# Editing a nanobody against a Pseudomonas LuxR-family protein

Our target is a regulatory protein of the LuxR family from Pseudomonas, and the sequence shown may be one domain of it. The site is largely helical, with neighbouring loops, and mixes greasy side chains with polar and positively charged ones.

The target sequence: MLTPREFHALSLIARGCTDRDISALLCVSLSTSRKYREHLHTKLSLNKSAQLAIYYLEAFPIPDPTNKNQLTSTKLSDRELQIVQLFAQGLSDKEVARKLGISDLTVRKHRSNMQSKLATSNICGLLYEAVANGWLALPLGALAKTDNAADRATAAAVGQGQGRLLS

The binder is a 121-residue nanobody, and it starts as: EVQLVESGGGTVQPGGSLRLSCEVSGTILSIIFLGWDRQAPGKQRELVATIASAGNTFYADSVKGRFAISRDKDKNTVYLEMNNLKPEDTAVYYCDVGYVDRNTGRLERSWGQGTQVTVSS

Predicted structure:
Amino acid sequence: MLTPREFHALSLIARGCTDRDISALLCVSLSTSRKYREHLHTKLSLNKSAQLAIYYLEAFPIPDPTNKNQLTSTKLSDRELQIVQLFAQGLSDKEVARKLGISDLTVRKHRSNMQSKLATSNICGLLYEAVANGWLALPLGALAKTDNAADRATAAAVGQGQGRLLS
Amino acid sequence: EVQLVESGGGTVQPGGSLRLSCEVSGTILSIIFLGWDRQAPGKQRELVATIASAGNTFYADSVKGRFAISRDKDKNTVYLEMNNLKPEDTAVYYCDVGYVDRNTGRLERSWGQGTQVTVSS
């Protein structure tokens, strides 16, 4: 179970707060905020920052979806949507590049463009805003699908069908 | 800008109970978390309990099973039921809020002025 401090730190990390932001908001040293981030990776057995954000968003859903439909007129391109879905699965830039058959540099450029469009500075904030704007549907269903290659058609159907938003 | 109004502190004997409450008001667009910190003399401030906007609760190990946090969402009021109190629970207890400010749109954190809890025989 998470302690109150661990929950506070995780909630800020998931929203894309930097270690400096966490230091200011939690009134701790910069080195302590870094230790919180490292500790959460270890405690939750999640190796990637993207996984912390998705864990948070699945465990503690956004309680009142903001009416953000028209706050940004910006849309993600089809390629950007593919990439953000792979980032949500915990893939690195290199792994995304390999899976899509494009260069690491091209993936990094797409990530930078998405971060600019969504006004966020890191992968956690990118994923948080993607969920908040409806570009990602949660839960991803990753646990059931990672064990069973025979259900690839089911995963495609979930991604194809009207995504069930968190209720 | 928020206001945090705490009440319910006092002096009790070991094994006693107290109920703290805190009303939170001001320029709040949304609540991220509400909770309680405490600071004993000569000690660092520590988080003892928090409640997420979704209603999930989290406790420090030292109070788990003895303290219960709850929320009245209509008034942004948070409560701390403290049972089986021990001398080491003696501290100033601060109401604690993390929120998105309505005027700036930024994440902010605020605490109240605190209420004294004293557990003595």

Numbering runs sequentially along each chain and follows no antibody scheme. Nothing here is measured: the structures and the effects on binding are all computational predictions.

At the start, the binder's CDR1 rests on target Phe7, His8 and Arg15, while CDR2 covers Leu2, Pro4, Phe7, His8 and Phe60. CDR3 reaches target Arg15 and Leu25, and the framework adds some packing. We compare each variant with the reference, the best design so far.

## Ala52Pro

We evaluate Ala52Pro for its effect on binding, and the predicted call is strongly unfavorable. In the reference, this CDR2 alanine sits against target Phe7. With proline, no reliable bound arrangement emerges. Proline restricts the backbone and removes an amide hydrogen, so it may distort the loop, though we have no trustworthy structure to check.

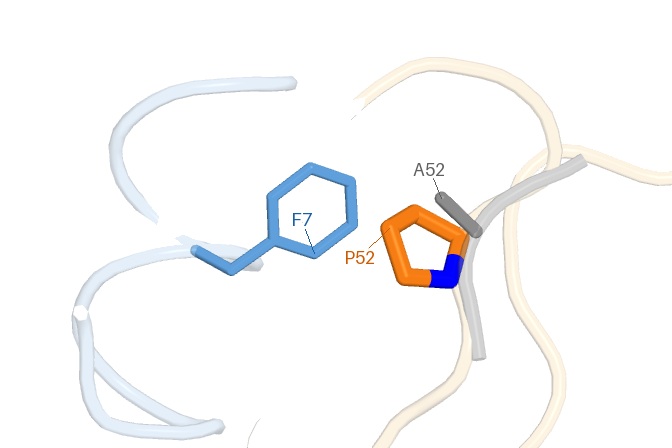
Ala52Pro laid onto the earlier design's pose beside target Phe7, with the old side chain gray, the new one orange and target residues blue. Throughout, dashed lines are the polar contacts of just the one model drawn; a bond that most other predictions lack is treated as absent in the text.

## Phe33Ile and Asn56Gly

In the variant with Phe33Ile and Asn56Gly, predicted recognition of the target is far poorer than in the reference. Phe33, in CDR1, lies against target Phe7 and His8, and Asn56, in CDR2, against Phe60. The variant finds no convincing placement. Losing a ring and loosening a loop could each hurt, and we cannot separate them.

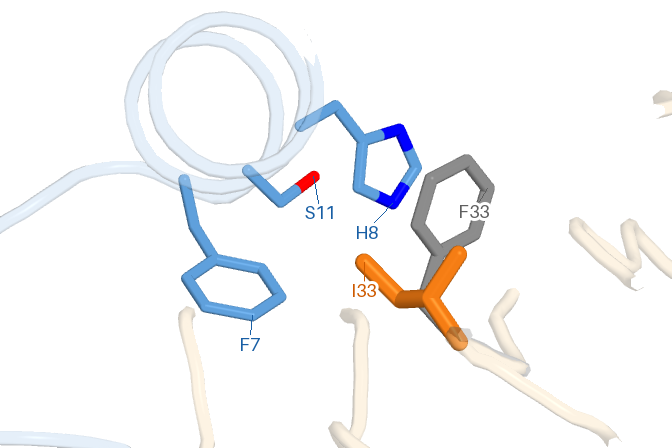
Phe33Ile laid onto the earlier design's pose, with target Phe7, His8 and Ser11.

## Gly98Leu

It would seem that Gly98Leu leaves predicted affinity higher. The CDR3 glycine makes no consistent contact, whereas leucine meets target Leu12. The binder also shifts, bringing its Thr50 against target Phe7 and its Leu107 against target Leu25. Burying one leucine against another plausibly fills unused space, and the shift may help too. This variant becomes the reference.

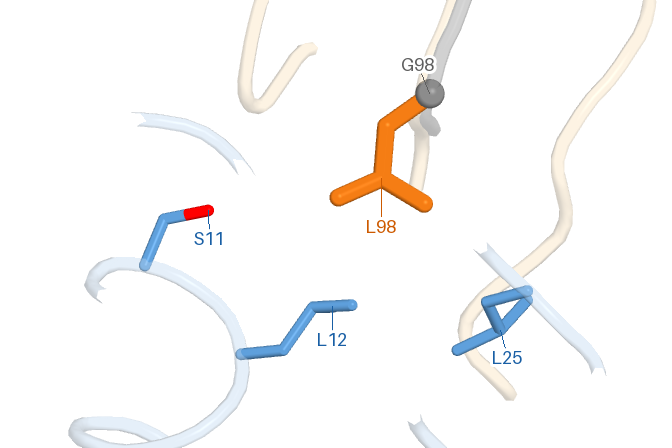
Gly98Leu with target Ser11, Leu12 and Leu25.

## Phe33Tyr

For Phe33Tyr, the computed effect on binding is strongly unfavorable. We add only a hydroxyl to the ring that lies on target Phe7 and His8, yet the complex can no longer be modelled with confidence. Perhaps a polar group at the ring's tip finds no room or no partner. We keep Phe33.

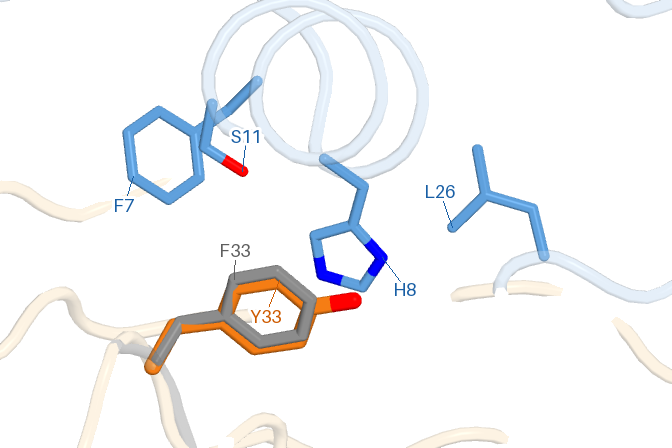
Phe33Tyr laid onto the earlier design's pose, with target Phe7, His8, Ser11 and Leu26.

## Ile32Glu and Phe33Trp

With Ile32Glu and Phe33Trp, modelled recognition improves over the reference. In CDR1, Ile32 merely leans on target Arg15, while glutamate forms a salt bridge with it and hydrogen bonds to target Tyr56. Tryptophan keeps the packing on target Phe7 and His8 and adds a hydrogen bond to Ser11. Elsewhere, binder Ala54 gains target Phe60, and packing on target Leu25 passes from binder Leu107 to Arg109.

Both new side chains find polar partners, which may explain the gain, but we cannot divide the credit. Both edits go forward.

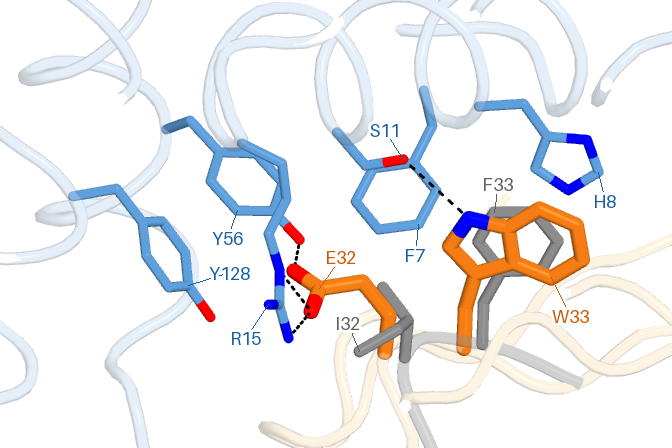
Ile32Glu and Phe33Trp with target Phe7, His8, Ser11, Arg15, Tyr56 and Tyr128.

## Trp33Leu, Tyr59Phe and Glu108Trp

Together, Trp33Leu, Tyr59Phe and Glu108Trp appear to leave predicted affinity much lower. In the reference, Tyr59 in CDR2 only grazes target Thr3 and Pro4, and Glu108 in CDR3 only grazes Leu25. Trp33 is well engaged with target Phe7, His8 and Ser11. Its loss is the natural suspect, but with several edits and no dependable model of the complex, that remains a guess.

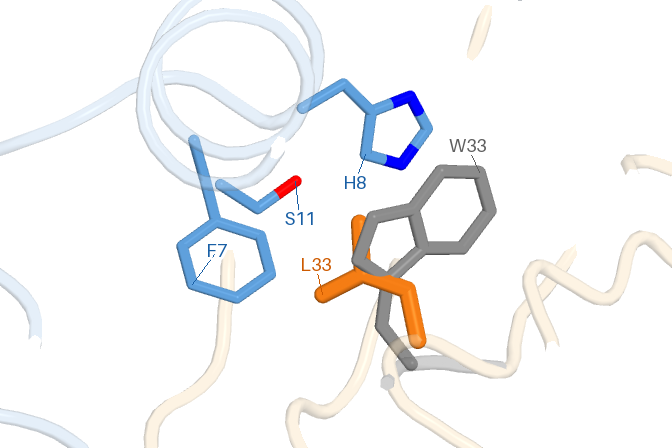
Trp33Leu laid onto the earlier design's pose, with target Phe7, His8 and Ser11.

## Glu108Asp

We test Glu108Asp, and the predicted call on binding is neutral. Either acid just brushes target Leu25, so shortening the side chain probably gives up little. The reference keeps Glu108.

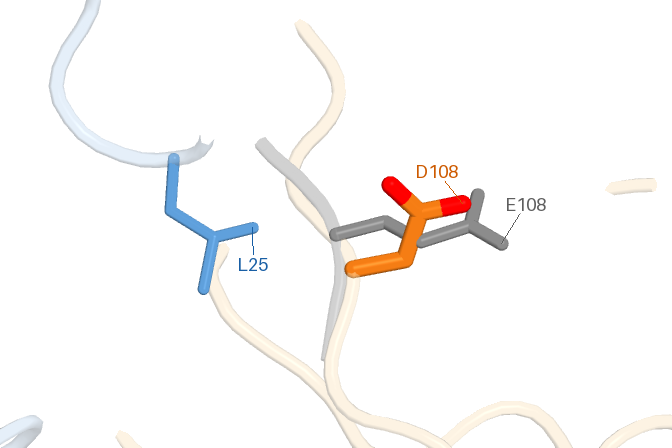
Glu108Asp with target Leu25.

## Ser30Arg, Val100Thr and Arg109His

In the variant carrying Ser30Arg, Val100Thr and Arg109His, recognition is predicted to be better than in the reference. Ser30 in CDR1 and Val100 in CDR3 hardly reach target Arg15. Threonine, about the size of valine but with a hydroxyl, now hydrogen bonds to it. Arg30 hydrogen bonds to target Tyr128, although it brings its positive charge close to Arg15. In CDR3, His109 keeps the hydrogen bond to the backbone of target Leu25 but loses the packing there.

Binder Glu32 also gains packing and a hydrogen bond with target Tyr128, and binder Leu29 meets target Asn69. We may infer that this wider network outweighs any repulsion, without crediting a single edit. All three join the reference.

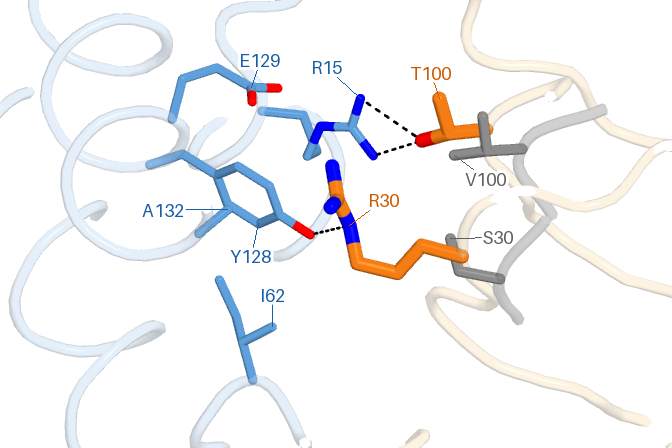
Ser30Arg and Val100Thr with target Arg15, Ile62, Tyr128, Glu129 and Ala132.

## Ala54Leu and Phe58Trp

It would seem that Ala54Leu with Phe58Trp lowers computed affinity. Both sit in CDR2. Leucine trades alanine's contact with target Phe60 for Pro63, keeping Pro61. Tryptophan still covers target Pro4, Phe7 and Phe60, but hydrogen bonds to the backbone of Leu2 instead of packing on that residue.

Binder Trp33, Thr50 and Leu107 gain packing, while Glu32 loses its packing on target Arg15. The added bulk may disturb the fit, but the contacts do not clearly explain the decline. We take neither edit.

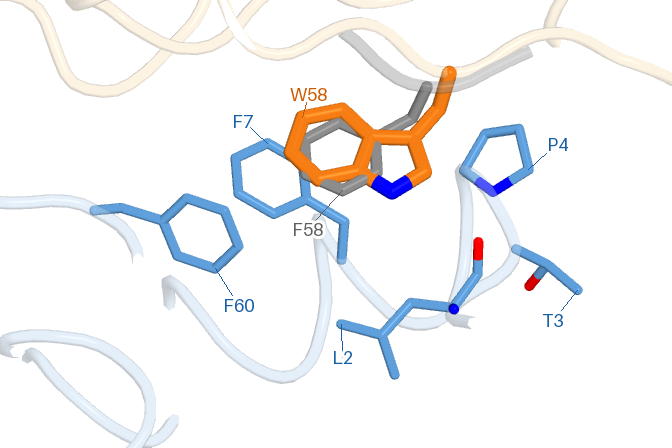
Phe58Trp with target Leu2, Thr3, Pro4, Phe7 and Phe60.

## Arg30His, Phe58Tyr and Leu98Ile

We evaluate Arg30His, Phe58Tyr and Leu98Ile together, and the predicted effect is strongly unfavorable. His30 rests on target Pro63, no longer close to Arg15 or bonded to Tyr128. Binder Glu32 also lets go of Tyr128. Tyr58 keeps target Leu2, Pro4 and Phe7 but loses Phe60, while Ile98 still meets Leu12. Binder Ala52 picks up target Phe60, and Ser53 loses Pro63.

Losing the hold on Tyr128 is a plausible cause, though no edit is isolated. The reference stands.

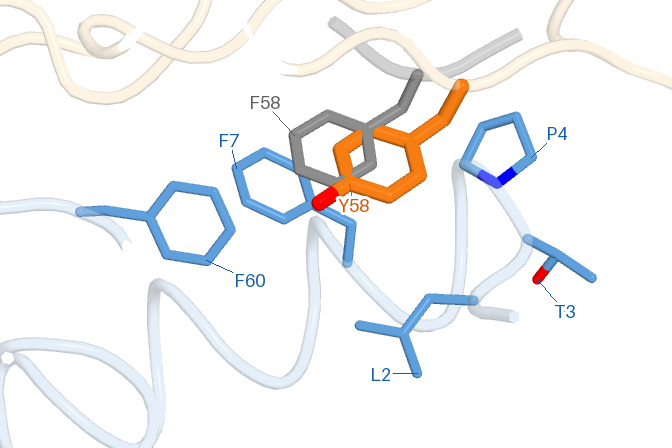
Phe58Tyr with target Leu2, Thr3, Pro4, Phe7 and Phe60.

## Leu107Asp

In the Leu107Asp variant, predicted recognition is about equal to that of the reference. This CDR3 leucine lies against target Arg15 and Leu25. Aspartate stays on Arg15 and forms a salt bridge with it, but gives up Leu25. The new charge pair may simply offset the lost packing and the cost of shedding water. We keep leucine.

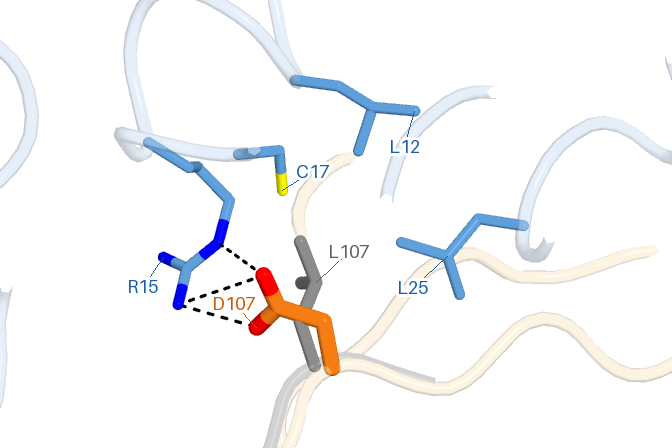
Leu107Asp with target Leu12, Arg15, Cys17 and Leu25.

## Glu32Asp, Ala54Arg and Leu107Ile

Glu32Asp, Ala54Arg and Leu107Ile appear to leave modelled affinity lower. The shorter Asp32 keeps the salt bridge to target Arg15 and the hydrogen bond to Tyr128, but loses the bond to Tyr56 and the packing on Tyr128. Arg54, like leucine before it, trades target Phe60 for Pro63. Ile107 trades target Leu25 for Cys17. Binder Trp111 gains target Cys27, while Leu29 loses Asn69.

Glutamate's reach and alanine's small size may both matter, but this variant cannot tell us which. None of the edits goes forward.

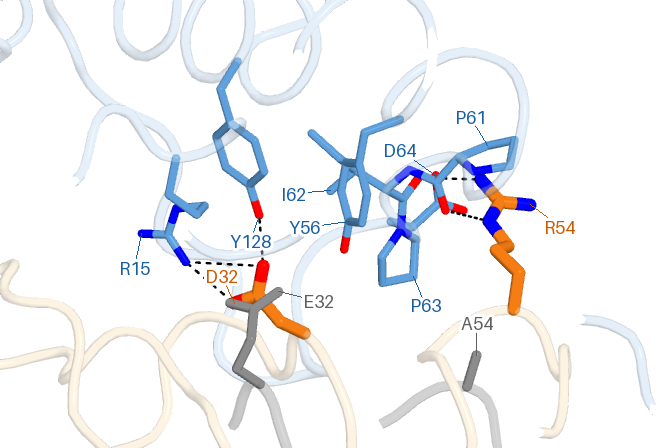
Glu32Asp and Ala54Arg with target Arg15, Tyr56, Pro61, Ile62, Pro63, Asp64 and Tyr128.

## Tyr59Arg and Leu107Ile

For Tyr59Arg with Leu107Ile, the computed effect on binding is neutral. Binder position 59 only skims target Pro4 with either side chain. Ile107 keeps target Arg15 and exchanges Leu25 for Leu12, while binder Ala54 loses Pro61. Isoleucine seems tolerable here, which points suspicion toward its companions in the previous variant. The reference is unchanged.

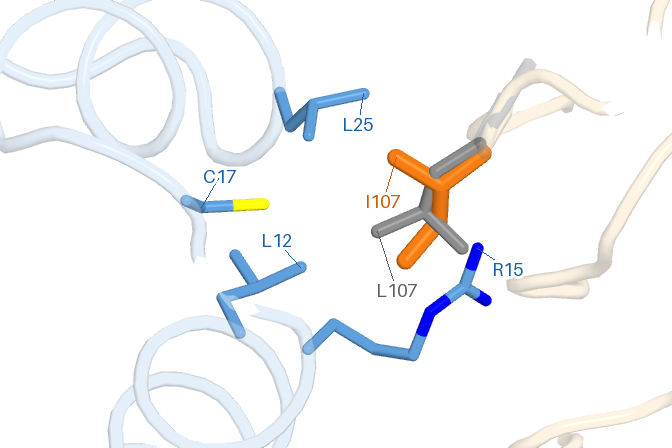
Leu107Ile with target Leu12, Arg15, Cys17 and Leu25.

## Trp33Ser

With Trp33Ser, predicted recognition is poorer than in the reference. Serine scarcely reaches target Phe7 and His8, and the hydrogen bond to Ser11 is gone. Binder Thr50 also loses target His8, and framework Leu47 loses Arg5, although Leu107 gains Leu12. The indole therefore seems to support its neighbours' contacts as well as its own, and we keep it.

Notice that serine still gives a bound model, where tyrosine does not. Size and aromaticity alone cannot explain this position; exact fit probably matters.

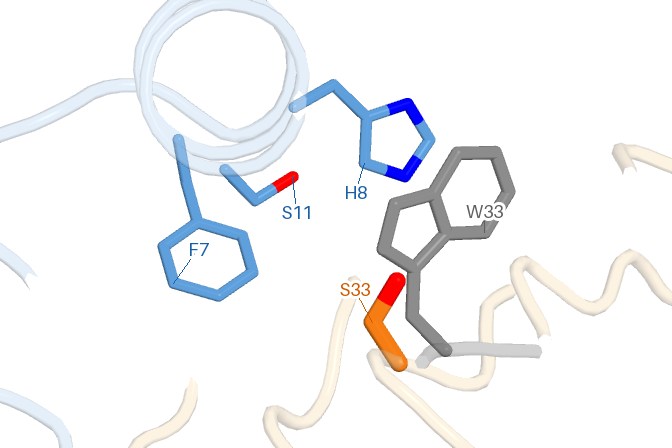
Trp33Ser with target Phe7, His8 and Ser11.

## Glu32Ile and His109Arg

It would seem that Glu32Ile and His109Arg, both returns to starting residues, leave predicted affinity lower. Ile32 still touches target Arg15, but has no salt bridge and loses Tyr56 and Tyr128. Arg109 keeps the backbone hydrogen bond to target Leu25 and regains packing there. Binder Leu29 loses target Asn69, and Ala54 loses Pro61. The missing glutamate network is the likelier cause, though the edits come as a pair. We keep neither.

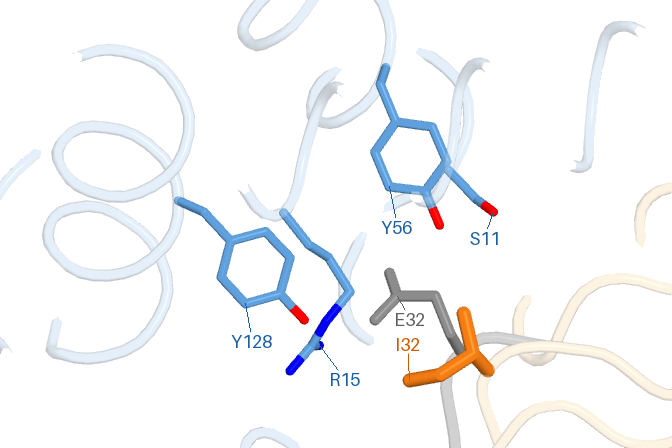
Glu32Ile with target Ser11, Arg15, Tyr56 and Tyr128.

## The overall best design

The best design carries Ser30Arg, Ile32Glu, Phe33Trp, Gly98Leu, Val100Thr and Arg109His. It is predicted to bind far better than the start, and its interface is modelled with confidence.

Its sequence: EVQLVESGGGTVQPGGSLRLSCEVSGTILRIEWLGWDRQAPGKQRELVATIASAGNTFYADSVKGRFAISRDKDKNTVYLEMNNLKPEDTAVYYCDVLYTDRNTGRLEHSWGQGTQVTVSS

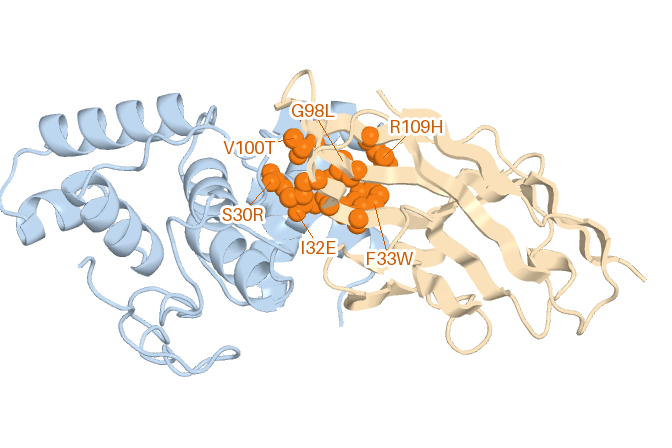
The whole final complex, with the target pale blue, the binder pale orange and side chains that differ from the start as orange spheres.

## What this target wants

The predictions favor close packing around target Phe7 and His8. Tryptophan at binder position 33 covers both and bonds to Ser11, supported by Leu47, Thr50 and Ala52. Phenylalanine at binder position 58 spans target Leu2, Pro4, Phe7 and Phe60, and leucine at 98 reaches target Leu12.

Around target Arg15, Tyr56 and Tyr128, they favor polar partners: a long acid at binder position 32, arginine at 30 and threonine at 100, though each arrives with other edits. Binder His109 holds the backbone of target Leu25. Positions 107 and 108 tolerate some change, as 59 seems to, with no predicted gain.

In the binder, the predictions argue against proline at 52 and tyrosine or serine at 33. Less certainly, because the edits come in groups, they disfavor aliphatic residues at 33, bulk at 54, larger rings at 58, and a shorter or uncharged side chain at 32.